# Substitutions in a nanobody modelled against 4a-hydroxytetrahydrobiopterin dehydratase

The starting design is a 123-residue nanobody that sits against a mostly helical surface of 4a-hydroxytetrahydrobiopterin dehydratase from Bacillaceae. All structures and binding outcomes here are predicted by computer, not measured in a laboratory.

Target: MILTKEEVEANIQDSQGWELSGEKWITKTYHLPTFPKAIQFVNSVADLAELRDHHPHITIDHKNVTIALSTLDEGGLTQKDFESAHAYDETSKKFM

Starting nanobody: QVQLVESGGGLAQAGGSLRLSCAASGRTFSVSIHAWFRQPPGKEREFVAAGNWRTGRTYYADSVKGRFTISRDNAKNTVYLQMNSLKPEDTAVYYCAAAGRFIRFSAEGYDYWGQGTQVTVSS

Modelled complex:
Amino acid sequence: MILTKEEVEANIQDSQGWELSGEKWITKTYHLPTFPKAIQFVNSVADLAELRDHHPHITIDHKNVTIALSTLDEGGLTQKDFESAHAYDETSKKFM
Amino acid sequence: QVQLVESGGGLAQAGGSLRLSCAASGRTFSVSIHAWFRQPPGKEREFVAAGNWRTGRTYYADSVKGRFTISRDNAKNTVYLQMNSLKPEDTAVYYCAAAGRFIRFSAEGYDYWGQGTQVTVSS
């Protein structure tokens, strides 16, 4: 189910480092200590995306990884986007 | 898995106060979101207040902001709704609800519900 604007704002406030981009995306940039750690993090994100059947846009700029999430087939943000954001935050701790 | 039991409802005069309690039992560690909803006579269940106890943030429907306060006593696994400056429009069955991690302002976002407690505010 598409989240309301108010629900999106509330869940962003509860998701440290995640920001609204336009109306339909949330994004976060992770600053990994080294390029190999950034790649390891991305591989972990890929595994989670497959398990959750929900895939982000990923940009890798040296040791900085930007993740963007949306539920495009529903036309906006859903709880799946915030669930994935949380899972990515949790797995990022392994590579910091 | 989580059981919720409301108490503290009853009859109040306009301008008065009541405090509702929601005692939680079971696997309470699995939920970090608690909310209060209400159902006025002849109307759909509507959002009142919510708390995310992992972050400490609270959220209120516009109609209750400044008058109602949601809080939690972690030691007692009990969530409260302090209702001040009560109005006849606050008359409703009040429900406690809980969810794992993510805030919703609609009923379908909540996994666990109490039985409800009646609040009646006379003018």

Numbering is sequential along each chain rather than following an antibody scheme. In CDR2, Asn52 and Thr55 hydrogen-bond to target Asp14, Arg57 forms a salt bridge with it, and Tyr59 rests on target Ala10. In CDR3, Arg101 hydrogen-bonds to target His86, while Phe102 lies against target Gln79, Phe82 and Glu83. Ile103 covers target Ala10, and Arg104 pairs with target Glu7. The backbones of Ile103 and Phe105 hydrogen-bond to target Asn11 and Glu7, respectively.

Each mutant is made from, and compared with, the best design so far, called the incumbent.

## F102T/I103A/F105H

This mutant is far inferior to the starting design by the score, and has no reliable pose. Three hydrophobic CDR3 side chains become smaller or more polar, probably stripping away too much packing surface.

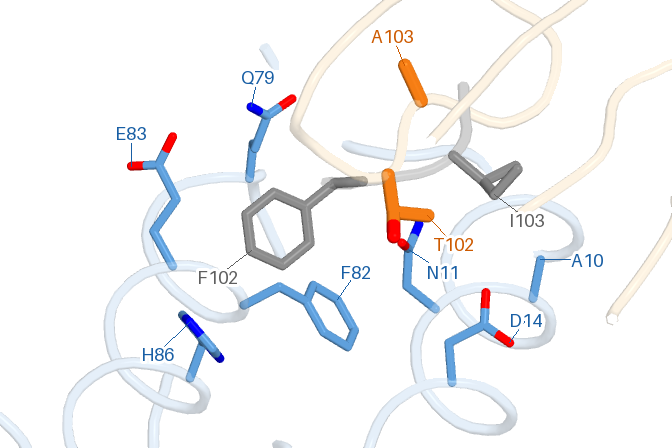
F102T and I103A near target Ala10, Asn11 and Phe82, with the mutant laid onto the earlier pose (old side chains gray, new ones orange, target residues blue). The close-ups each come from a single predicted structure, whose polar contacts are dashed; only those that persist from model to model count as bonds in the text.

## V31T/W53F/R104S

The score places this mutant far below the incumbent, and its docking is uncertain. Val31 in CDR1 and Trp53 in CDR2 have no stable target contacts to lose. Serine cannot reproduce the salt bridge from Arg104 to target Glu7, though that loss is not tested alone.

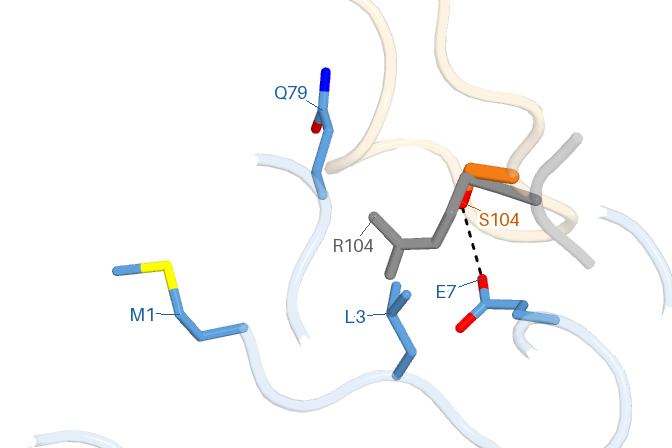
R104S beside target Leu3 and Glu7.

## R54S/Y59L/I103L

The result is greatly inferior, with no dependable placement. Arg54 only grazes target Asp14, but Tyr59 and Ile103 both rest on target Ala10. Reshaping the pair may spoil the fit around its small methyl group.

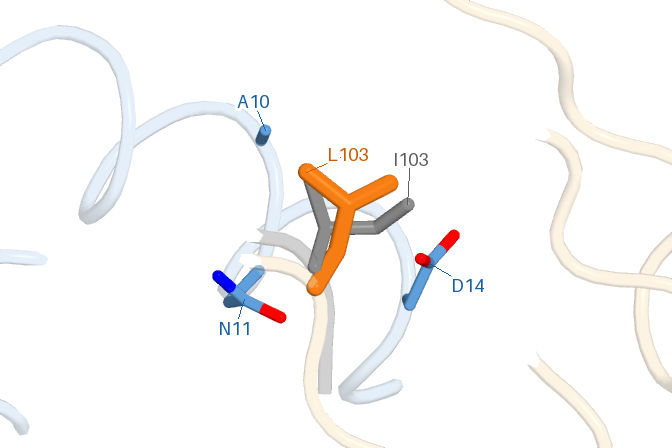
I103L beside target Ala10, Asn11 and Asp14.

## R101P/F102K

By the score this pair is far inferior, and the model cannot place it confidently. Proline constrains CDR3 and cannot make the arginine's hydrogen bond to target His86, while lysine brings a charge toward target Phe82.

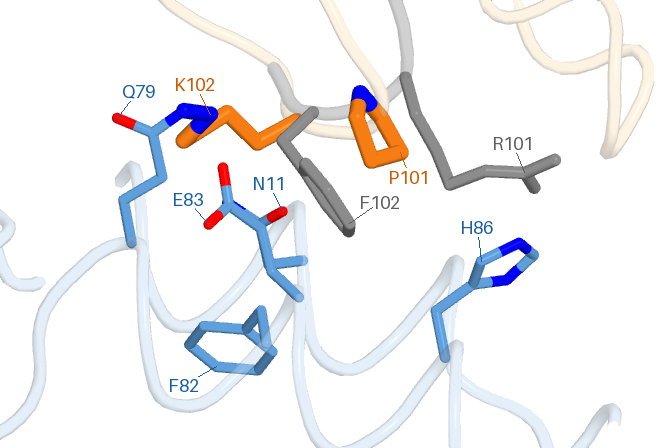
R101P and F102K near target Phe82, Glu83 and His86.

## Y59N/F102K/F105W

These substitutions leave the nanobody markedly inferior and without a trustworthy pose. Aromatic rings against target Ala10 and Phe82 give way to polar groups, and the ring lying on target Glu6 and Glu7 grows. Any of these could disturb packing.

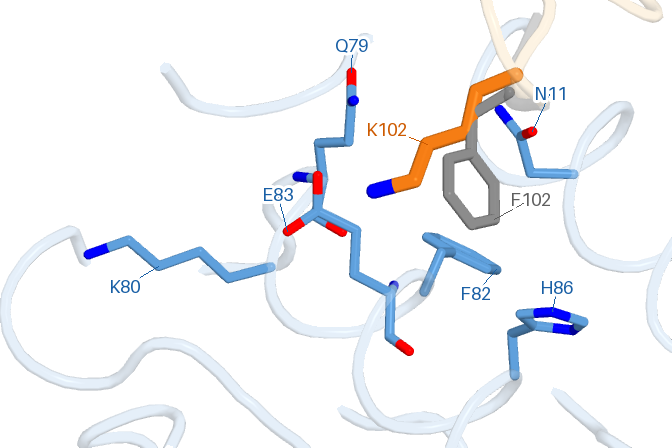
F102K near target Gln79, Phe82 and Glu83, with the mutant laid onto the earlier pose.

## F29S/A99G/R104S

The mutant is inferior by the score, although it stays docked. Positions 29 and 99 make no lasting target contact before or after. Ser104 hydrogen-bonds to target Glu7 but loses the arginine's salt bridge and its packing on target Leu3, a plausible cost. Serine here evidently need not abolish the pose.

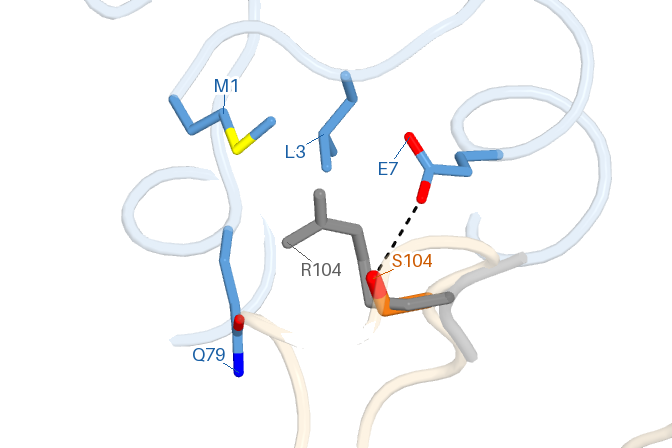
R104S beside target Leu3 and Glu7.

## N52A/R104Y/F105D

A far inferior score accompanies an unresolved pose. Ala52 cannot hydrogen-bond to target Asp14. Removing the positive Arg104 while adding Asp105 probably also creates repulsion from target Glu6 and Glu7.

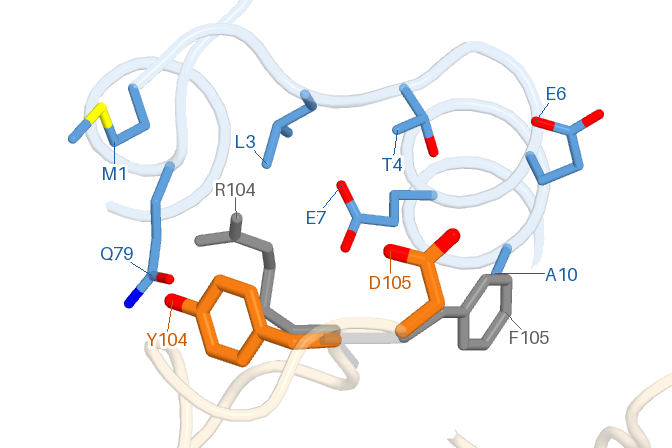
R104Y and F105D near target Leu3, Glu6 and Glu7, with the mutant laid onto the earlier pose.

## F102G/I103R/F105E

This combination proves greatly inferior, and no convincing complex emerges. Glycine removes the side chain against target Phe82, arginine puts a charge over target Ala10, and glutamate faces the already acidic target Glu6 and Glu7.

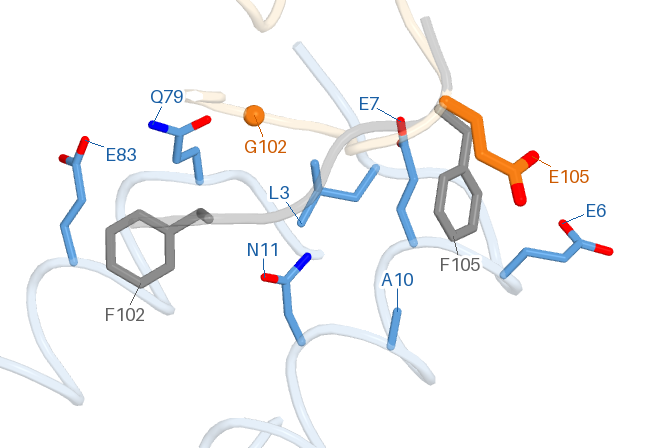
F102G and F105E near target Glu6, Glu7 and Gln79, with the mutant laid onto the earlier pose.

## Y59F/R101I/I103Y

The mutant is far inferior by the score, its position again uncertain. Ile101 cannot hydrogen-bond to target His86, and Tyr103 may be too bulky over target Ala10. Position 59 loses only a hydroxyl. The starting design remains the incumbent.

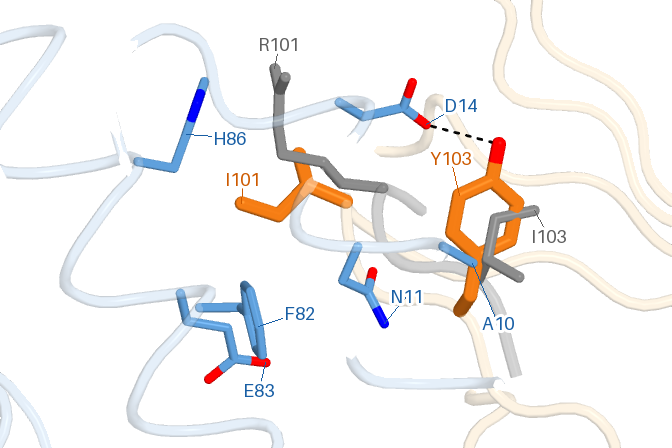
R101I and I103Y near target Ala10, Asn11 and His86.

## F102I

This mutant is superior by the score and becomes the incumbent. Isoleucine packs on target Gln79, Phe82 and Glu83, as phenylalanine does, although Arg101 loses its hydrogen bond to target His86. The contacts do not explain the gain; a compact, branched hydrophobe may simply fit better.

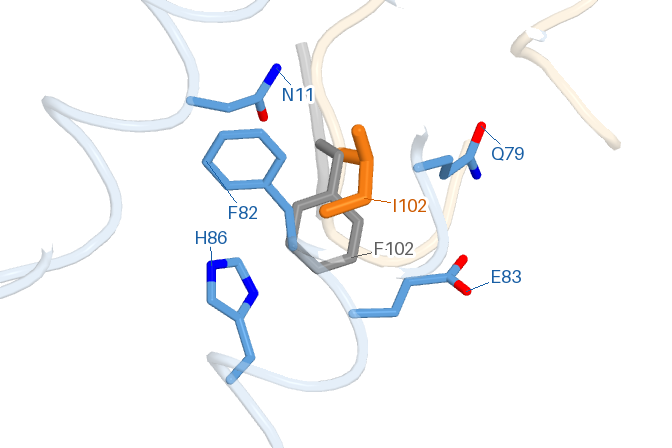
F102I beside target Gln79, Phe82 and Glu83.

## D111A

The score is essentially unchanged, so the substitution is not kept. Neither aspartate nor alanine at this CDR3 position holds a contact with the target.

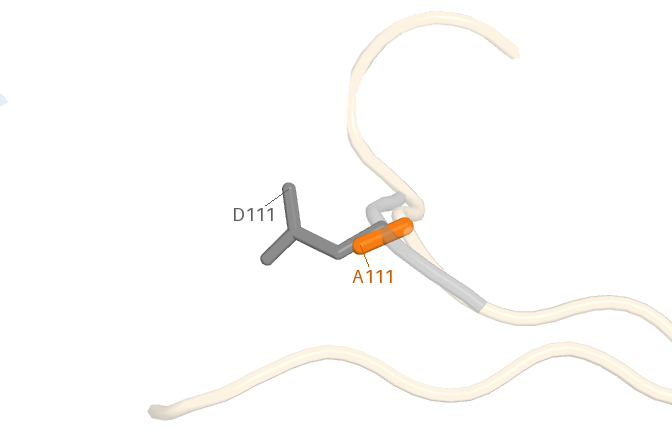
D111A, with no target residue close enough to draw.

## R54K/R104P

Compared with the incumbent, this pair is far inferior and lacks a credible pose. Position 54, at the fringe of the interface, keeps its charge. Pro104 is the likelier cause, since it removes the salt bridge to target Glu7 and constrains the backbone between two hydrogen-bonding residues.

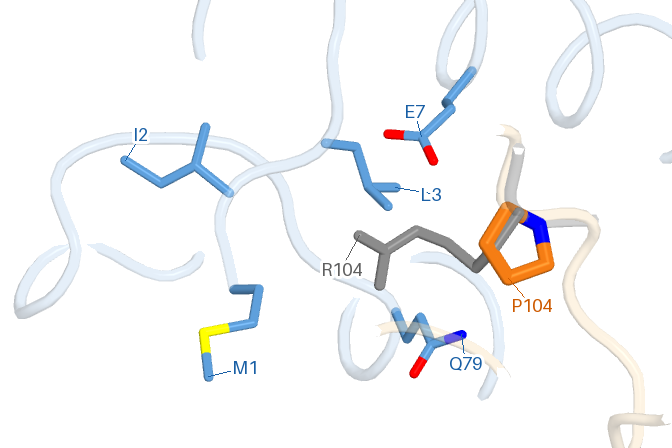
R104P beside target Leu3 and Glu7.

## G109D

The mutant is about level with the incumbent, which stays. In CDR3, a glycine that brushes target Gln79 becomes an acid close to the like-charged target Glu7. Arg54 gains a hydrogen bond to target His86, while Arg57 loses its salt bridge and Ile102 leaves target Phe82. Gains and losses may cancel.

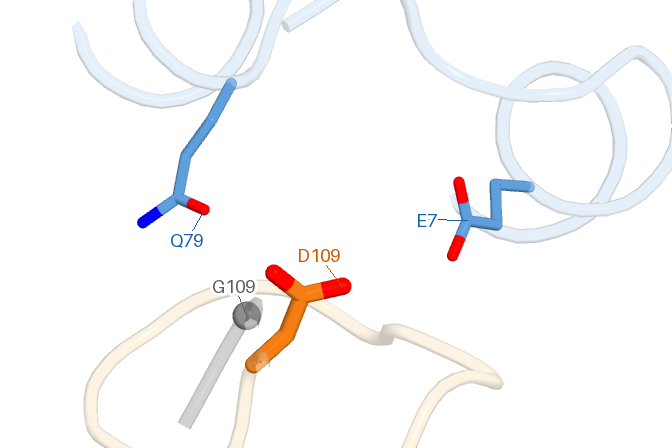
G109D near target Glu7 and Gln79.

## V31I/N52P

By the score this pair is superior, and both substitutions carry forward. Position 31 remains off the target. Pro52 gives up the hydrogen bond to target Asp14, and Arg57 trades its salt bridge there for a hydrogen bond to target Gln13. Ile103 gains packing on target Ala10 and Asn11, so the nanobody may seat better, but neither substitution can be credited alone.

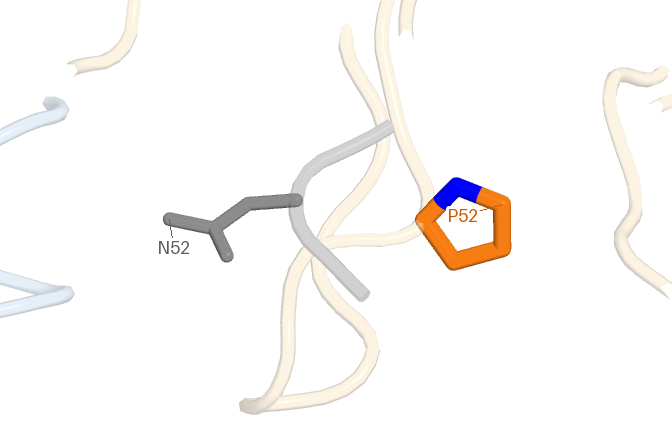
N52P, with the earlier binder laid onto the mutant's pose and no target residue close enough to draw.

## H34M/T55I

This mutant is far inferior to the incumbent. Thr55 packs on target Asp14, whereas Ile55 scarcely reaches it, and Ile103 loses packing on target Asn11. Position 34 in CDR1 has no stable target contact, though methionine could alter how the loops are supported.

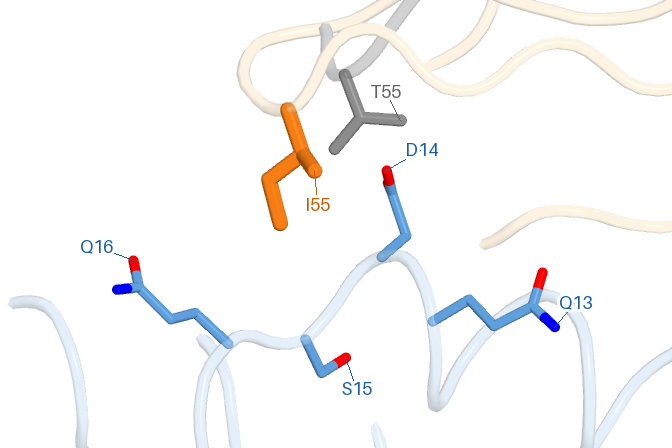
T55I beside target Gln13 and Asp14.

## I102L

Leucine is greatly inferior to isoleucine by the score. It keeps the incumbent's packing on target Leu3, Gln79 and Phe82 and adds target Asn11, while Trp53 gains a hydrogen bond to target Asp14. These extra contacts do not explain the decline. The two side chains are isomers, which suggests that the position of the branch matters.

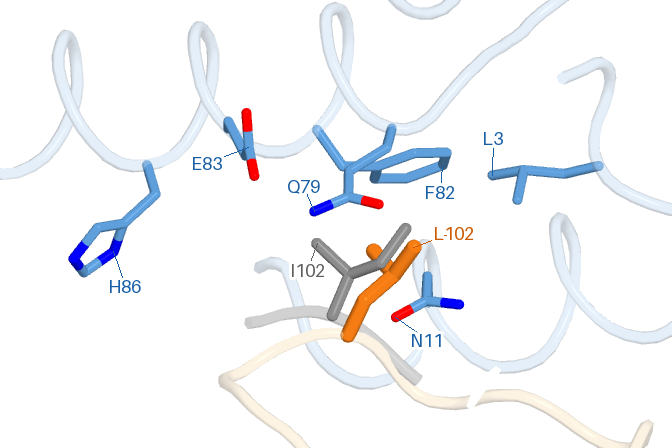
I102L near target Leu3, Asn11, Gln79 and Phe82.

## P52N/W53F/T55I

Far superior by the score, this mutant becomes the incumbent. The restored Asn52 hydrogen-bonds to target Asp14, Phe53 lacks the tryptophan's faint contact there, and Ile55 packs on target Gln13 and Asp14. Ile103 loses some packing, but Arg101 gains a salt bridge to target Asp14 and a hydrogen bond to its backbone. This network plausibly drives the gain. T55I and W53F each appear earlier in inferior mutants, so their value may depend on the accompanying residues.

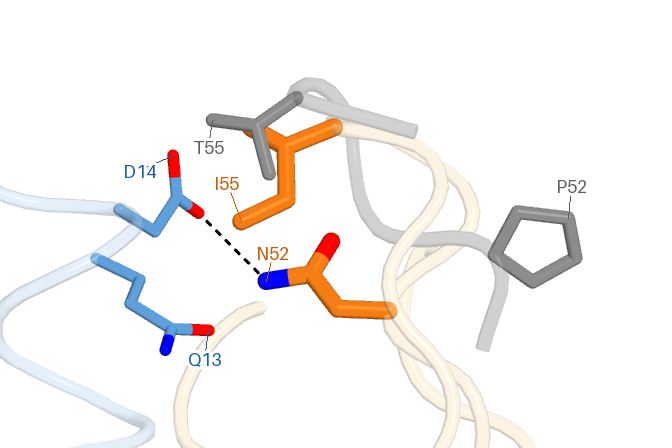
P52N and T55I beside target Gln13 and Asp14.

## R101K

The score is far inferior even though the charge is conserved. Arg101 binds both side chain and backbone of target Asp14, whereas lysine only skims target Asn11 and His86. Arg54 also loses a salt bridge to target Asp14, while Arg57 gains one. Arginine's broad guanidinium group can donate hydrogen bonds over a wider span, which probably explains the difference.

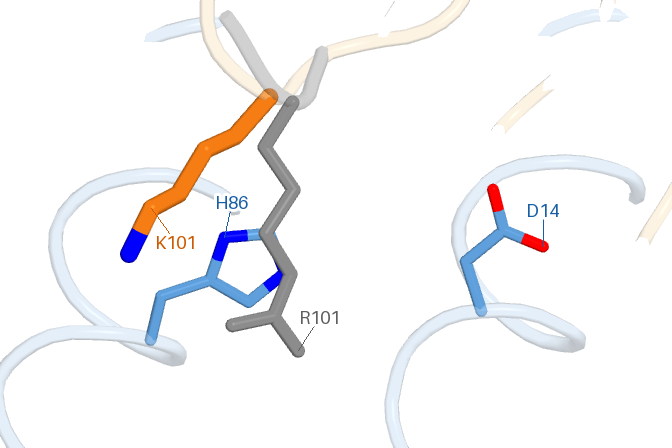
R101K near target Asp14 and His86.

## R101L/I103L

This pair is far inferior, and the incumbent stands. Leu101 packs on target His86 but loses the bonds to target Asp14, as does Arg54. Leu103 keeps the backbone hydrogen bond to target Asn11 without covering target Ala10. A new hydrogen bond from Tyr59 to target Asp14 apparently cannot compensate.

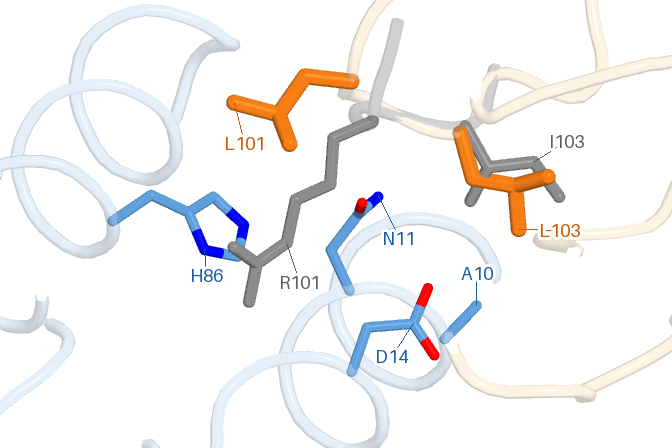
R101L and I103L near target Ala10, Asn11, Asp14 and His86.

## What the target wants from a binder

The best design carries V31I/W53F/T55I/F102I. It is far superior to the start by the score, and its interface is confidently predicted.

Final nanobody: QVQLVESGGGLAQAGGSLRLSCAASGRTFSISIHAWFRQPPGKEREFVAAGNFRIGRTYYADSVKGRFTISRDNAKNTVYLQMNSLKPEDTAVYYCAAAGRIIRFSAEGYDYWGQGTQVTVSS

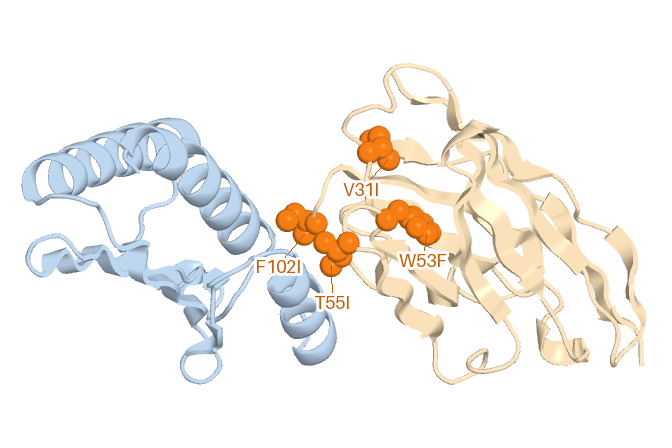
The whole final complex, with the target pale blue, the binder pale orange and side chains that differ from the start as orange spheres.

The predictions favor surrounding target Asp14 with hydrogen-bond donors and positive charge from Asn52, Arg54 and especially Arg101, where even lysine is a poor replacement. In that setting, Ile55 supplies packing on target Gln13 and Asp14. Against target Gln79, Phe82 and Glu83, they favor isoleucine at 102 over phenylalanine or leucine.

Less certainly, because these positions change only in combinations, they favor Tyr59 and Ile103 over target Ala10, Arg104 paired with target Glu7, and Phe105 along target Glu6 and Glu7. They disfavor acids at 105, polar or very small residues at 102 and 103, and proline at 101 or 104.